An exposed beta strand poses an awkward chemical problem: its backbone needs hydrogen-bond partners once water is displaced, while the side chains around it mix nonpolar surface with charge. A nanobody (VHH) faced such a site on a DUF2344 domain-containing protein from unclassified Candidatus Omnitrophota, possibly a single domain of that protein. All structures and outcomes here came from model predictions, and none from experiment.

Target sequence: MKLEVVFCKKGRLRYISHLDIVRLFQRAVRRSGVNVTLSQGFTPHYKIGFSNALKLGVESEGENSIFSIDGWIGQEEFKKRINEKLPEGVKIISCKKRF

Starting nanobody: QVQLQESGGGLVQAGGSLRLSCAASGSSISNYEMGWYRQAPGKQRELVAHSKSADNTEYADSVKGRFTISRDNAKNTVYLQMNSLKPEDTAVYYCNAEPIELRPIWFFYWGQGTQVTVSS

Predicted starting complex, target first:
Amino acid sequence: MKLEVVFCKKGRLRYISHLDIVRLFQRAVRRSGVNVTLSQGFTPHYKIGFSNALKLGVESEGENSIFSIDGWIGQEEFKKRINEKLPEGVKIISCKKRF
Amino acid sequence: QVQLQESGGGLVQAGGSLRLSCAASGSSISNYEMGWYRQAPGKQRELVAHSKSADNTEYADSVKGRFTISRDNAKNTVYLQMNSLKPEDTAVYYCNAEPIELRPIWFFYWGQGTQVTVSS
Repeated sequence: MKLEVVFCKKGRLRYISHLDIVRLFQRAVRRSGVNVTLSQGFTPHYKIGFSNALKLGVESEGENSIFSIDGWIGQEEFKKRINEKLPEGVKIISCKKRF
Repeated sequence: QVQLQESGGGLVQAGGSLRLSCAASGSSISNYEMGWYRQAPGKQRELVAHSKSADNTEYADSVKGRFTISRDNAKNTVYLQMNSLKPEDTAVYYCNAEPIELRPIWFFYWGQGTQVTVSS
């Protein structure tokens, strides 16, 4: 499934790269237990798409991204459970299933 | 990577029609899922039409039956035919390209946007 995810970055995390963003979300997915729901005990495969306009060192109120996930999860469940495990300075603002 | 250039926006009265074009360069549109997003002032950018392939298209409920996305591979161009326009359709419209073959970290591409204004 694809989720259209808008996240913000601020504070010390305004410098994170796309790779760092992927690693933050991977850790948050593991710590939240969402990976168990998606994979029935296996780490889900997910791919994260970015606009190439992401600027390092700049705070952002909304970065557009697309999560391509093997499996299904409710968009509000994903947002809530992942936000509980994200570090201060990164937060999902909006999470919508594509169509 | 692909570069996208939108055209065809403008001012139109409610009930009118416009056709937007998105000319692609640097890569063939056949390598991409193509889409049209729009952003009204103070709102988040929203997907309105998506083409996974020439015969696999999806639309937001707000535009179904009025908008049609299409491709011309020979011209490397994507179109959005917008019929029965309403004032609520007023927005900047953006063309979008997503690779069909996804890597664990992948990039999607935007055009610059074209303004569509629908007067009542």

Numbering runs sequentially along each chain, not by an antibody scheme. At the start, the nanobody's CDR3 loop paired with the target strand running from Ile48 to Ser51, while framework and CDR2 residues lay against the target's Glu4, Arg98 and Phe99. Each candidate carried changes to the nanobody and was compared with the parent sequence, the best design up to that point.

The first candidate, Glu33Lys, reversed a CDR1 charge that formed a salt bridge with the target's Lys2. It was predicted to destabilize the complex. The bridge was gone, the new lysine sat near the target's Arg98, and the binder's Tyr37 lost its hold on target Glu4. A positive charge probably suited this basic neighborhood poorly.

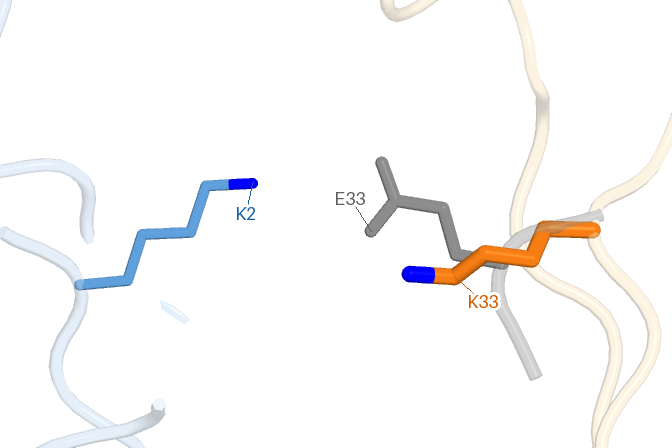
Glu33Lys is shown near target Lys2, with the old side chain in gray, the new one in orange and target residues in blue. The close-ups each come from a single predicted structure, whose polar contacts are dashed; a bond that most other predictions lack is treated as absent in the text.

Trp106Leu and Phe108Tyr altered two CDR3 aromatics whose backbones bonded to the target strand. The tryptophan packed against the target's Lys47, Ile48, Gly49 and Ile66, and the phenylalanine covered Gly49 to Ser51 and Asn64 to Ile66. The calculation strongly disfavored the pair. No reliable binding arrangement emerged, so neither change could be blamed individually.

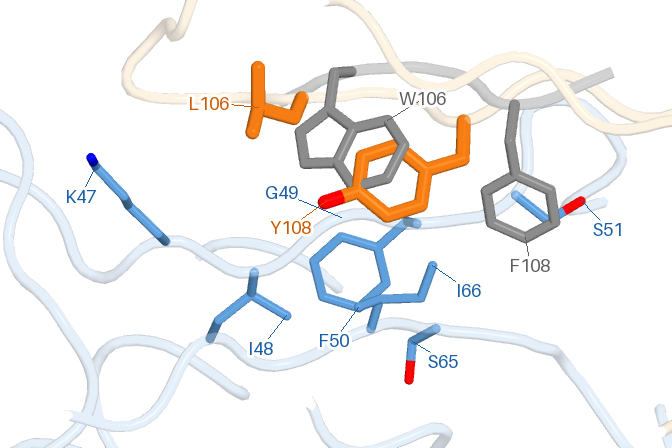
Trp106Leu and Phe108Tyr are shown with target Lys47 to Ser51, Ser65 and Ile66.

The next candidate paired Trp106Leu with Phe108Ser, replacing the same two rings over the target's Gly49 and Ile66. By the model, it was much less likely to bind, and its placement was again uncertain. Removing so much nonpolar surface may have left too little to hold the loop in place.

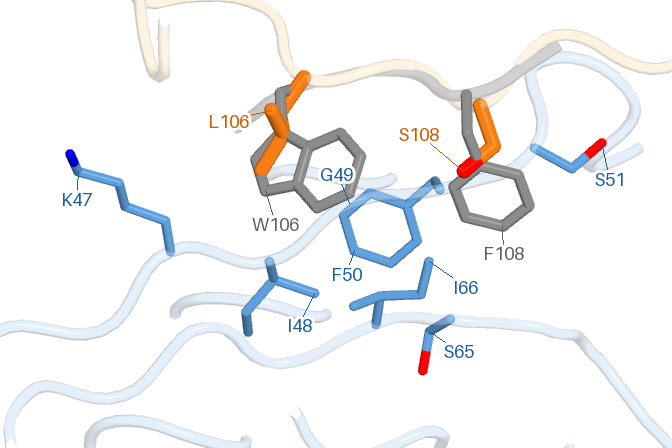
Trp106Leu and Phe108Ser, laid onto the parent's pose, are shown with target Lys47 to Ser51, Ser65 and Ile66.

Phe107Ser and Phe108Arg replaced the ring touching the target's His18 and Phe50 along with its neighbor on the strands. A large destabilization of the complex was predicted. The model found no dependable pose, plausibly because a small polar group and a charged one were poor substitutes for two hydrophobic rings.

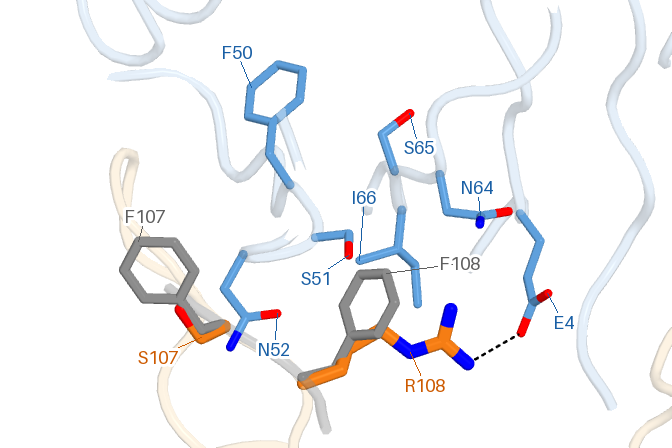
Phe107Ser and Phe108Arg are shown with target Glu4, Phe50 to Asn52 and Asn64 to Ile66.

Tyr59Leu, at a CDR2 position that only grazed target Phe99, came with Phe108Ile at the broad strand contact. This candidate was disfavored by the calculation. Leu59 remained peripheral, while Ile108 gained a backbone bond to the target's Asn52 but no longer packed against Ser51 or Asn64. Backbone bonds from binder positions 104 and 106 were also lost, suggesting that the branched side chain disturbed the pairing, though it was not tested alone.

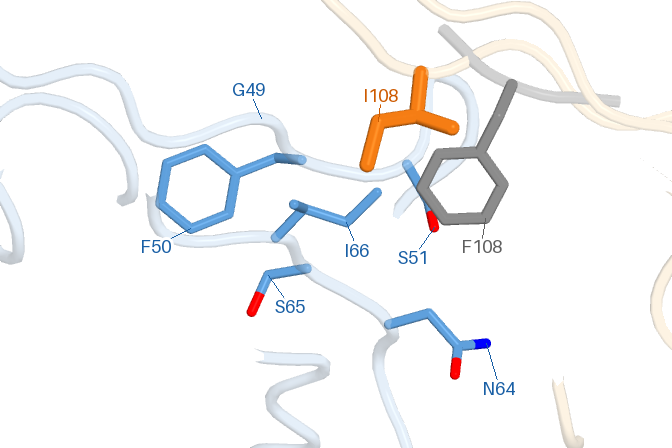
Phe108Ile is shown with target Gly49 to Ser51 and Asn64 to Ile66.

Pro104Gly changed a CDR3 residue whose contact was a backbone hydrogen bond to target Ile48. It was predicted to stabilize the complex. Glycine kept that bond, and the binder's neighboring Ile105 now reached target His45. Removing the proline ring may have let the loop settle more comfortably against the strand. This candidate became the parent sequence.

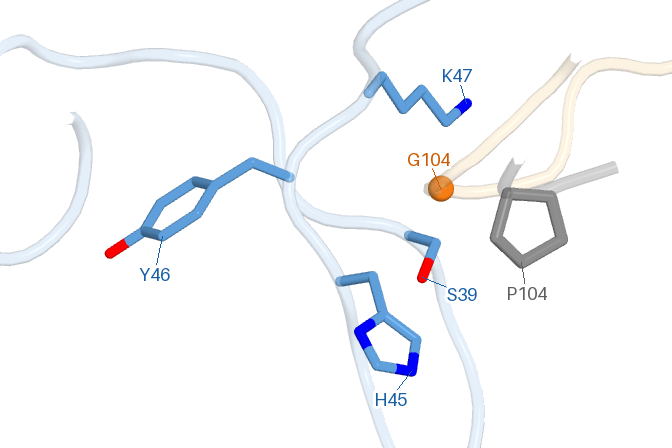
Pro104Gly is shown with target Ser39, His45, Tyr46 and Lys47.

Gly104Gln put a side chain on that backbone-bonded position, and Phe107Leu replaced the ring against the target's His18 and Phe50. Binding became far less likely, by the model. Leu107 retained both partners, but Gln104 made no persistent contact, and binder Ile105 came away from the target's Val22 and Gln26. The losses pointed toward position 104, although the leucine could also have contributed.

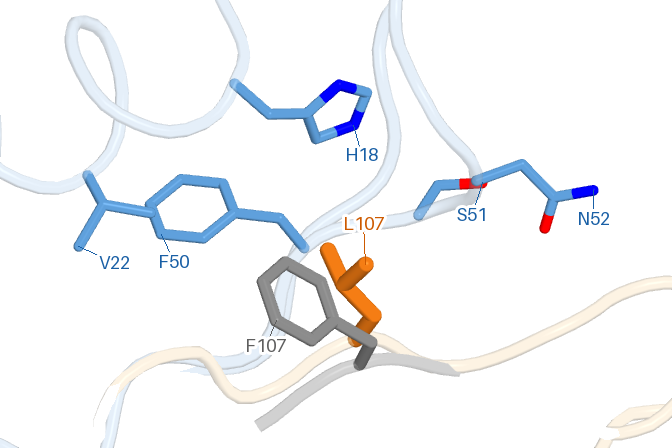
Phe107Leu is shown with target His18, Val22 and Phe50 to Asn52.

Leu102Met exchanged a CDR3 side chain that by then only brushed the target's Lys2 and Lys47. The calculation was essentially indifferent. Methionine touched them just as lightly, and the binder's Glu98 lost both a salt bridge to target Lys2 and an unfavorable approach to target Glu4. One nonpolar group apparently served as well as another here, and the parent sequence was retained.

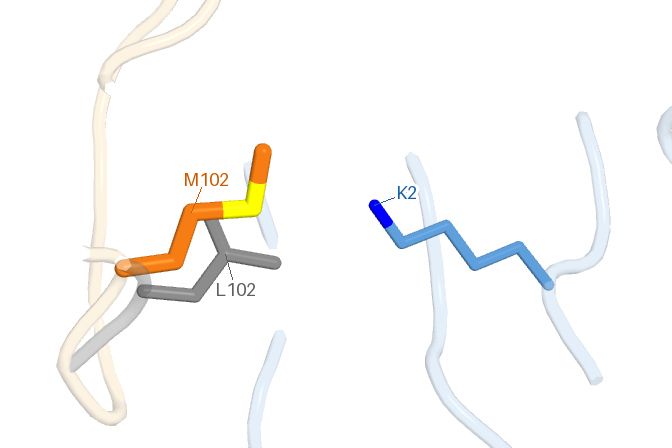
Leu102Met is shown near target Lys2.

Tyr59Trp enlarged the residue at the fringe of target Phe99, while Phe108Leu replaced the ring spanning the two target strands. Together they were predicted to destabilize the complex greatly. Trp59 still made little contact. Leu108 kept the backbone bonds to the target's Phe50 and Asn52 but, like isoleucine, missed Ser51 and Asn64. Reduced coverage was a plausible cause, with the tryptophan's share unresolved.

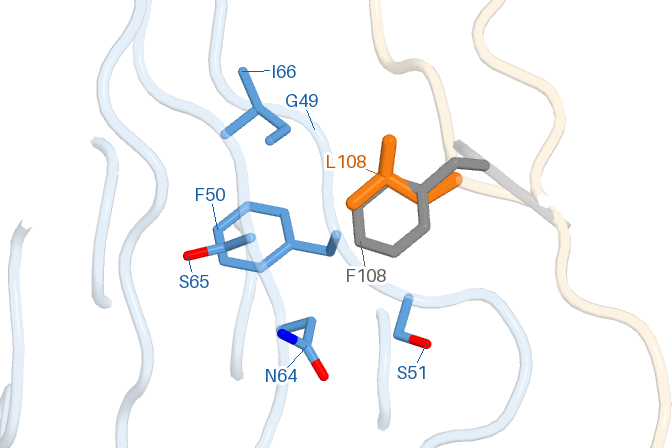
Phe108Leu is shown with target Gly49 to Ser51 and Asn64 to Ile66.

Ile105Leu and Trp106Arg came next. The isoleucine rested on the target's Val22, Gln26 and His45, and the tryptophan on Ile48, Gly49 and Ile66. This combination was heavily disfavored by the calculation. Leu105 had no lasting contact, Arg106 kept only a backbone bond to target Phe50, and binder Gly104 lost its bond to target Ile48. A new salt bridge from binder Glu101 to target Lys47 apparently could not make up for the lost packing and pairing.

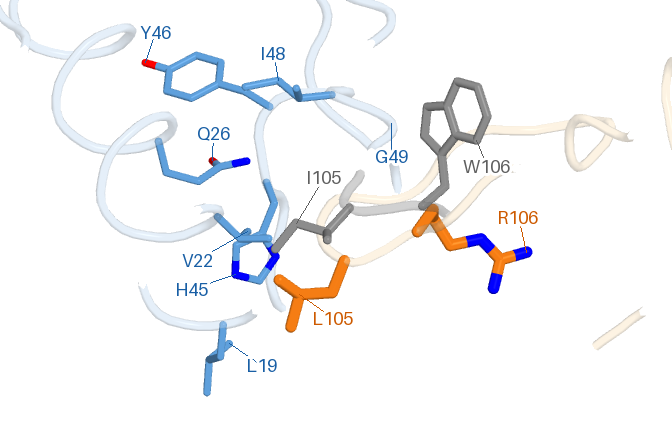
Ile105Leu and Trp106Arg are shown with target Leu19, Val22, Gln26, His45, Tyr46, Ile48 and Gly49.

Gly104Tyr, made alone, added a large ring where glycine had offered only its backbone to target Ile48. The model judged it much less likely to bind. The backbone bond survived and the tyrosine packed on target His45, but binder Ile105 lost both that histidine and target Gln26. The ring seemed to displace its neighbor, consistent with glycine being preferred over every other residue tried here.

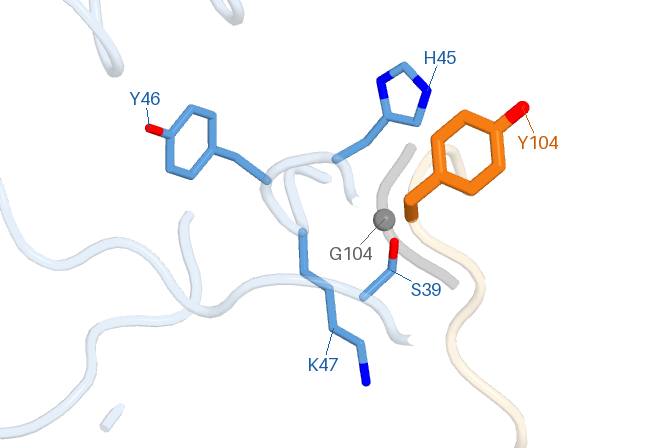
Gly104Tyr is shown with target Ser39, His45, Tyr46 and Lys47.

Glu58Asn neutralized a CDR2 residue lying against target Phe99, and Leu102Glu put a charge where leucine had skimmed the target's Lys2 and Lys47. The calculation favored this candidate. Asn58 kept the Phe99 contact, and Glu102 formed a salt bridge with Lys2. Either the new charge pair or the removal of a charge beside an aromatic ring could have helped. Both changes entered the parent sequence.

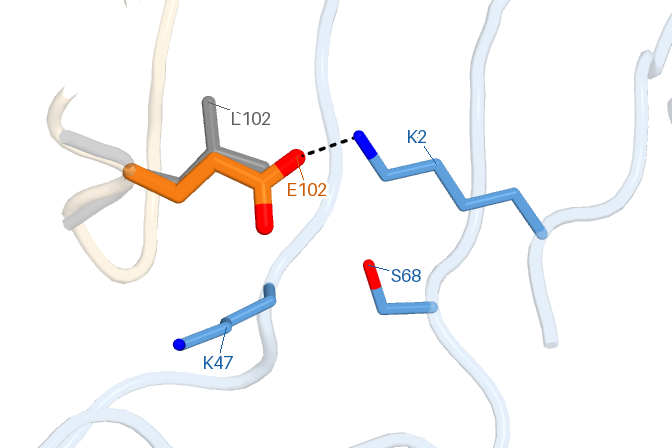
Leu102Glu is shown with target Lys2, Lys47 and Ser68.

Phe108Ser was then made alone, removing the ring that covered the target's Gly49 to Ser51 and Asn64 to Ile66. It was predicted to destabilize the complex severely. Serine preserved the backbone bonds to target Phe50 and Asn52 but none of the packing, although binder Trp110 picked up target Ser51. Strand pairing therefore seemed insufficient without the side chain above it.

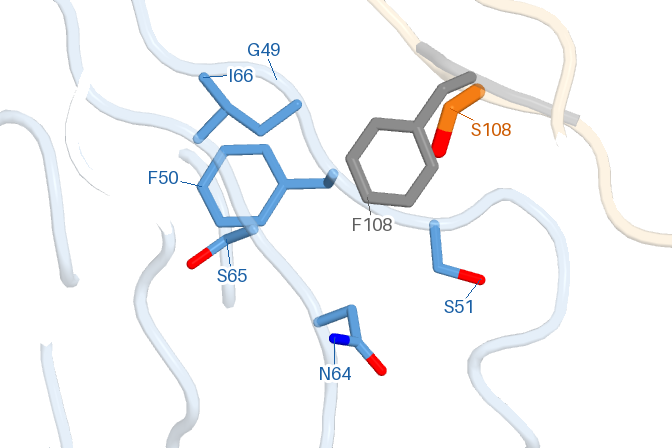
Phe108Ser is shown with target Gly49 to Ser51 and Asn64 to Ile66.

Phe108Tyr added just a hydroxyl to that same ring on the two target strands. By the model, the candidate was far less likely to bind. Yet tyrosine kept all the ring's contacts and added hydrogen bonds to the backbone of target Asn64 and Ser65. Elsewhere, binder Ala60 left target Phe99 and binder Phe107 left target Asn52. These shifts did not readily explain so large an effect, though burying the hydroxyl may have cost more than its bonds returned.

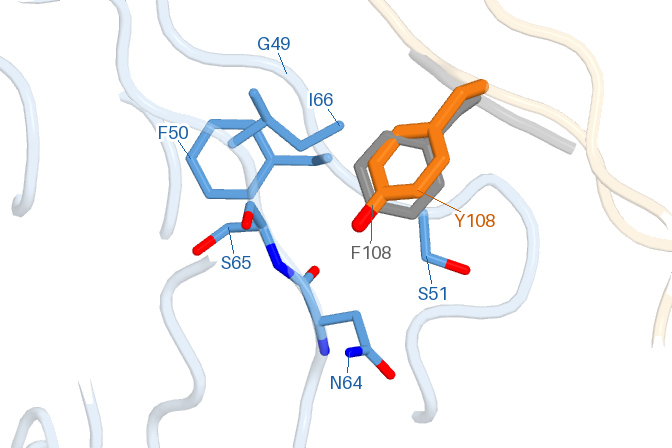
Phe108Tyr is shown with target Gly49 to Ser51 and Asn64 to Ile66.

Tyr59Lys changed the residue just reaching target Phe99, and Phe107Tyr added a hydroxyl to a ring then packed against the target's Phe50 and Asn52. The pair was predicted to stabilize the complex. Lys59 stayed marginal, whereas Tyr107 kept both partners, hydrogen-bonded to target His18 and packed against both it and target Lys55. These more polar surroundings probably suited a hydroxyl, although the two changes were never separated. Both were carried into the parent sequence.

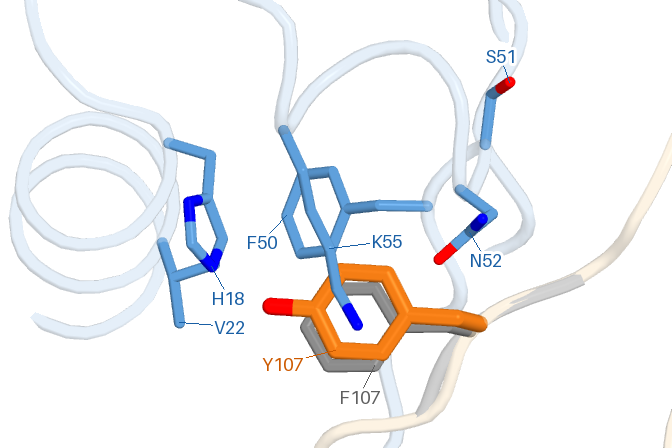
Phe107Tyr is shown with target His18, Val22, Phe50 to Asn52 and Lys55.

Asn58Ile made the contact with target Phe99 nonpolar, while Ile105Val shortened the side chain against the target's Val22, Gln26 and His45. The calculation strongly disfavored the result. Ile58 added a contact with target Arg98, and Val105 traded target His45 for Phe50. The shorter reach, or a hydrophobic group beside the arginine, may have mattered, but the contacts gave no clear explanation.

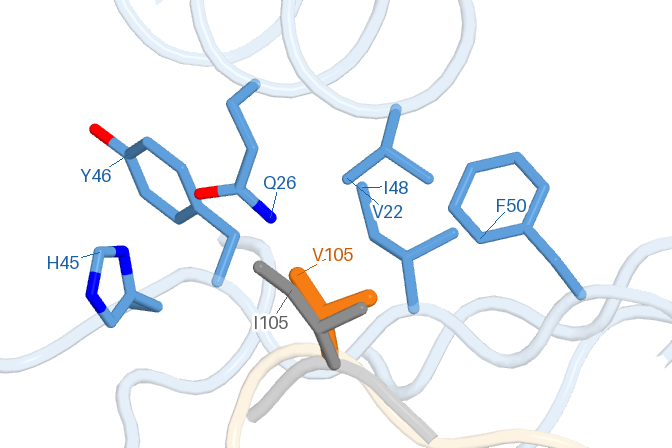
Ile105Val is shown with target Val22, Gln26, His45, Tyr46, Ile48 and Phe50.

Glu102Tyr replaced a glutamate that now merely grazed target Lys47, and Trp106His shrank the ring over the target's Ile48, Gly49 and Ile66. A much less stable complex was predicted. Tyr102 packed on Lys47, but His106 packed only on Gly49, and both it and binder Gly104 lost their backbone bonds to Ile48. Binder Glu33 gained salt bridges to the target's Lys2 and Arg98 without rescuing the candidate. As with arginine, replacing the tryptophan may have loosened this end of the strand pairing.

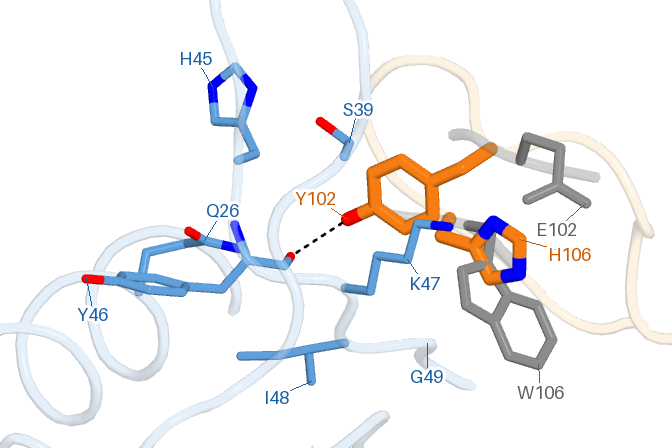
Glu102Tyr and Trp106His are shown with target Gln26, Ser39 and His45 to Gly49.

Phe108Ser returned on the updated parent sequence, again removing the ring from the target's Gly49 to Ser51 and Asn64 to Ile66. The model found it far less likely to bind. Only its backbone bonds remained, and binder Tyr107 lost target Lys55. Gains elsewhere, including a salt bridge from binder Glu33 to target Lys2, apparently could not replace the ring's packing.

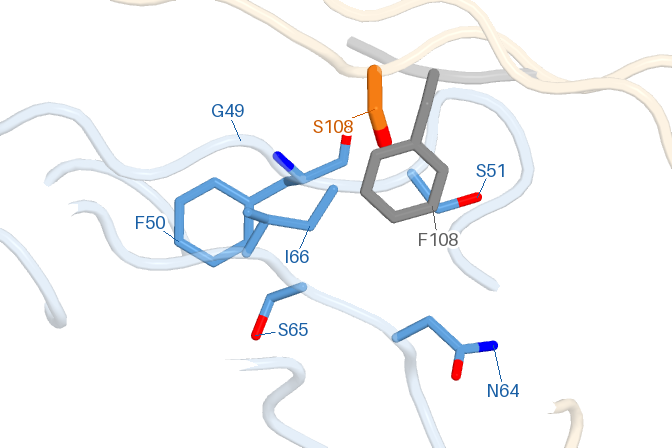
Phe108Ser is shown on the updated parent with target Gly49 to Ser51 and Asn64 to Ile66.

The best design overall carried Glu58Asn, Tyr59Lys, Leu102Glu, Pro104Gly and Phe107Tyr. The calculation strongly favored it over the starting nanobody and modelled its interface with confidence.

Final nanobody: QVQLQESGGGLVQAGGSLRLSCAASGSSISNYEMGWYRQAPGKQRELVAHSKSADNTNKADSVKGRFTISRDNAKNTVYLQMNSLKPEDTAVYYCNAEPIEERGIWYFYWGQGTQVTVSS

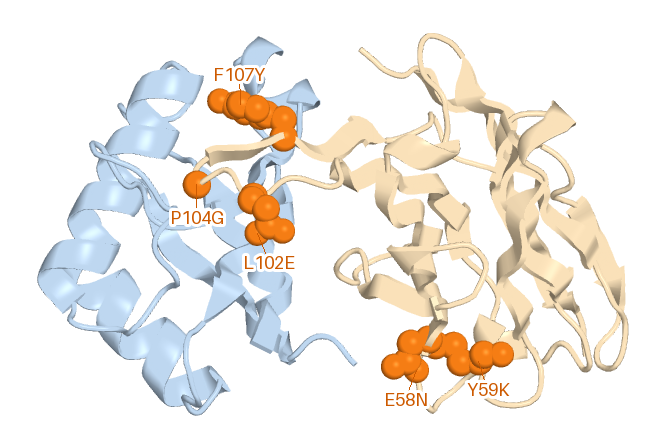
The whole final complex is shown with the target in pale blue, the binder in pale orange and side chains that differ from the start as orange spheres.

For this target, the predictions favored a CDR3 that paired its backbone with the target's Ile48, Phe50 and Asn52 and covered the adjoining surface with well-fitted side chains. The clearest preferences were phenylalanine at binder position 108, spanning both strands, and glycine at 104, leaving room for Ile105 beside the target's helix and His45. Isoleucine at 105, tryptophan at 106 over target Ile48 and Ile66, and tyrosine at 107 toward target His18 were also favored, though that evidence came from paired changes.

Around this core, the binder's Tyr37, Leu47, Asn58 and Ala60 covered the target's Glu4, Arg98 and Phe99, and binder Glu98 formed a salt bridge with target Arg98. Positions 59 and 102 were peripheral, and the bridge from Glu102 did not persist. The predictions argued against a positive charge at 33, bulk at 104, smaller or charged replacements for Trp106, and every substitute tried for Phe108, even one that added hydrogen bonds.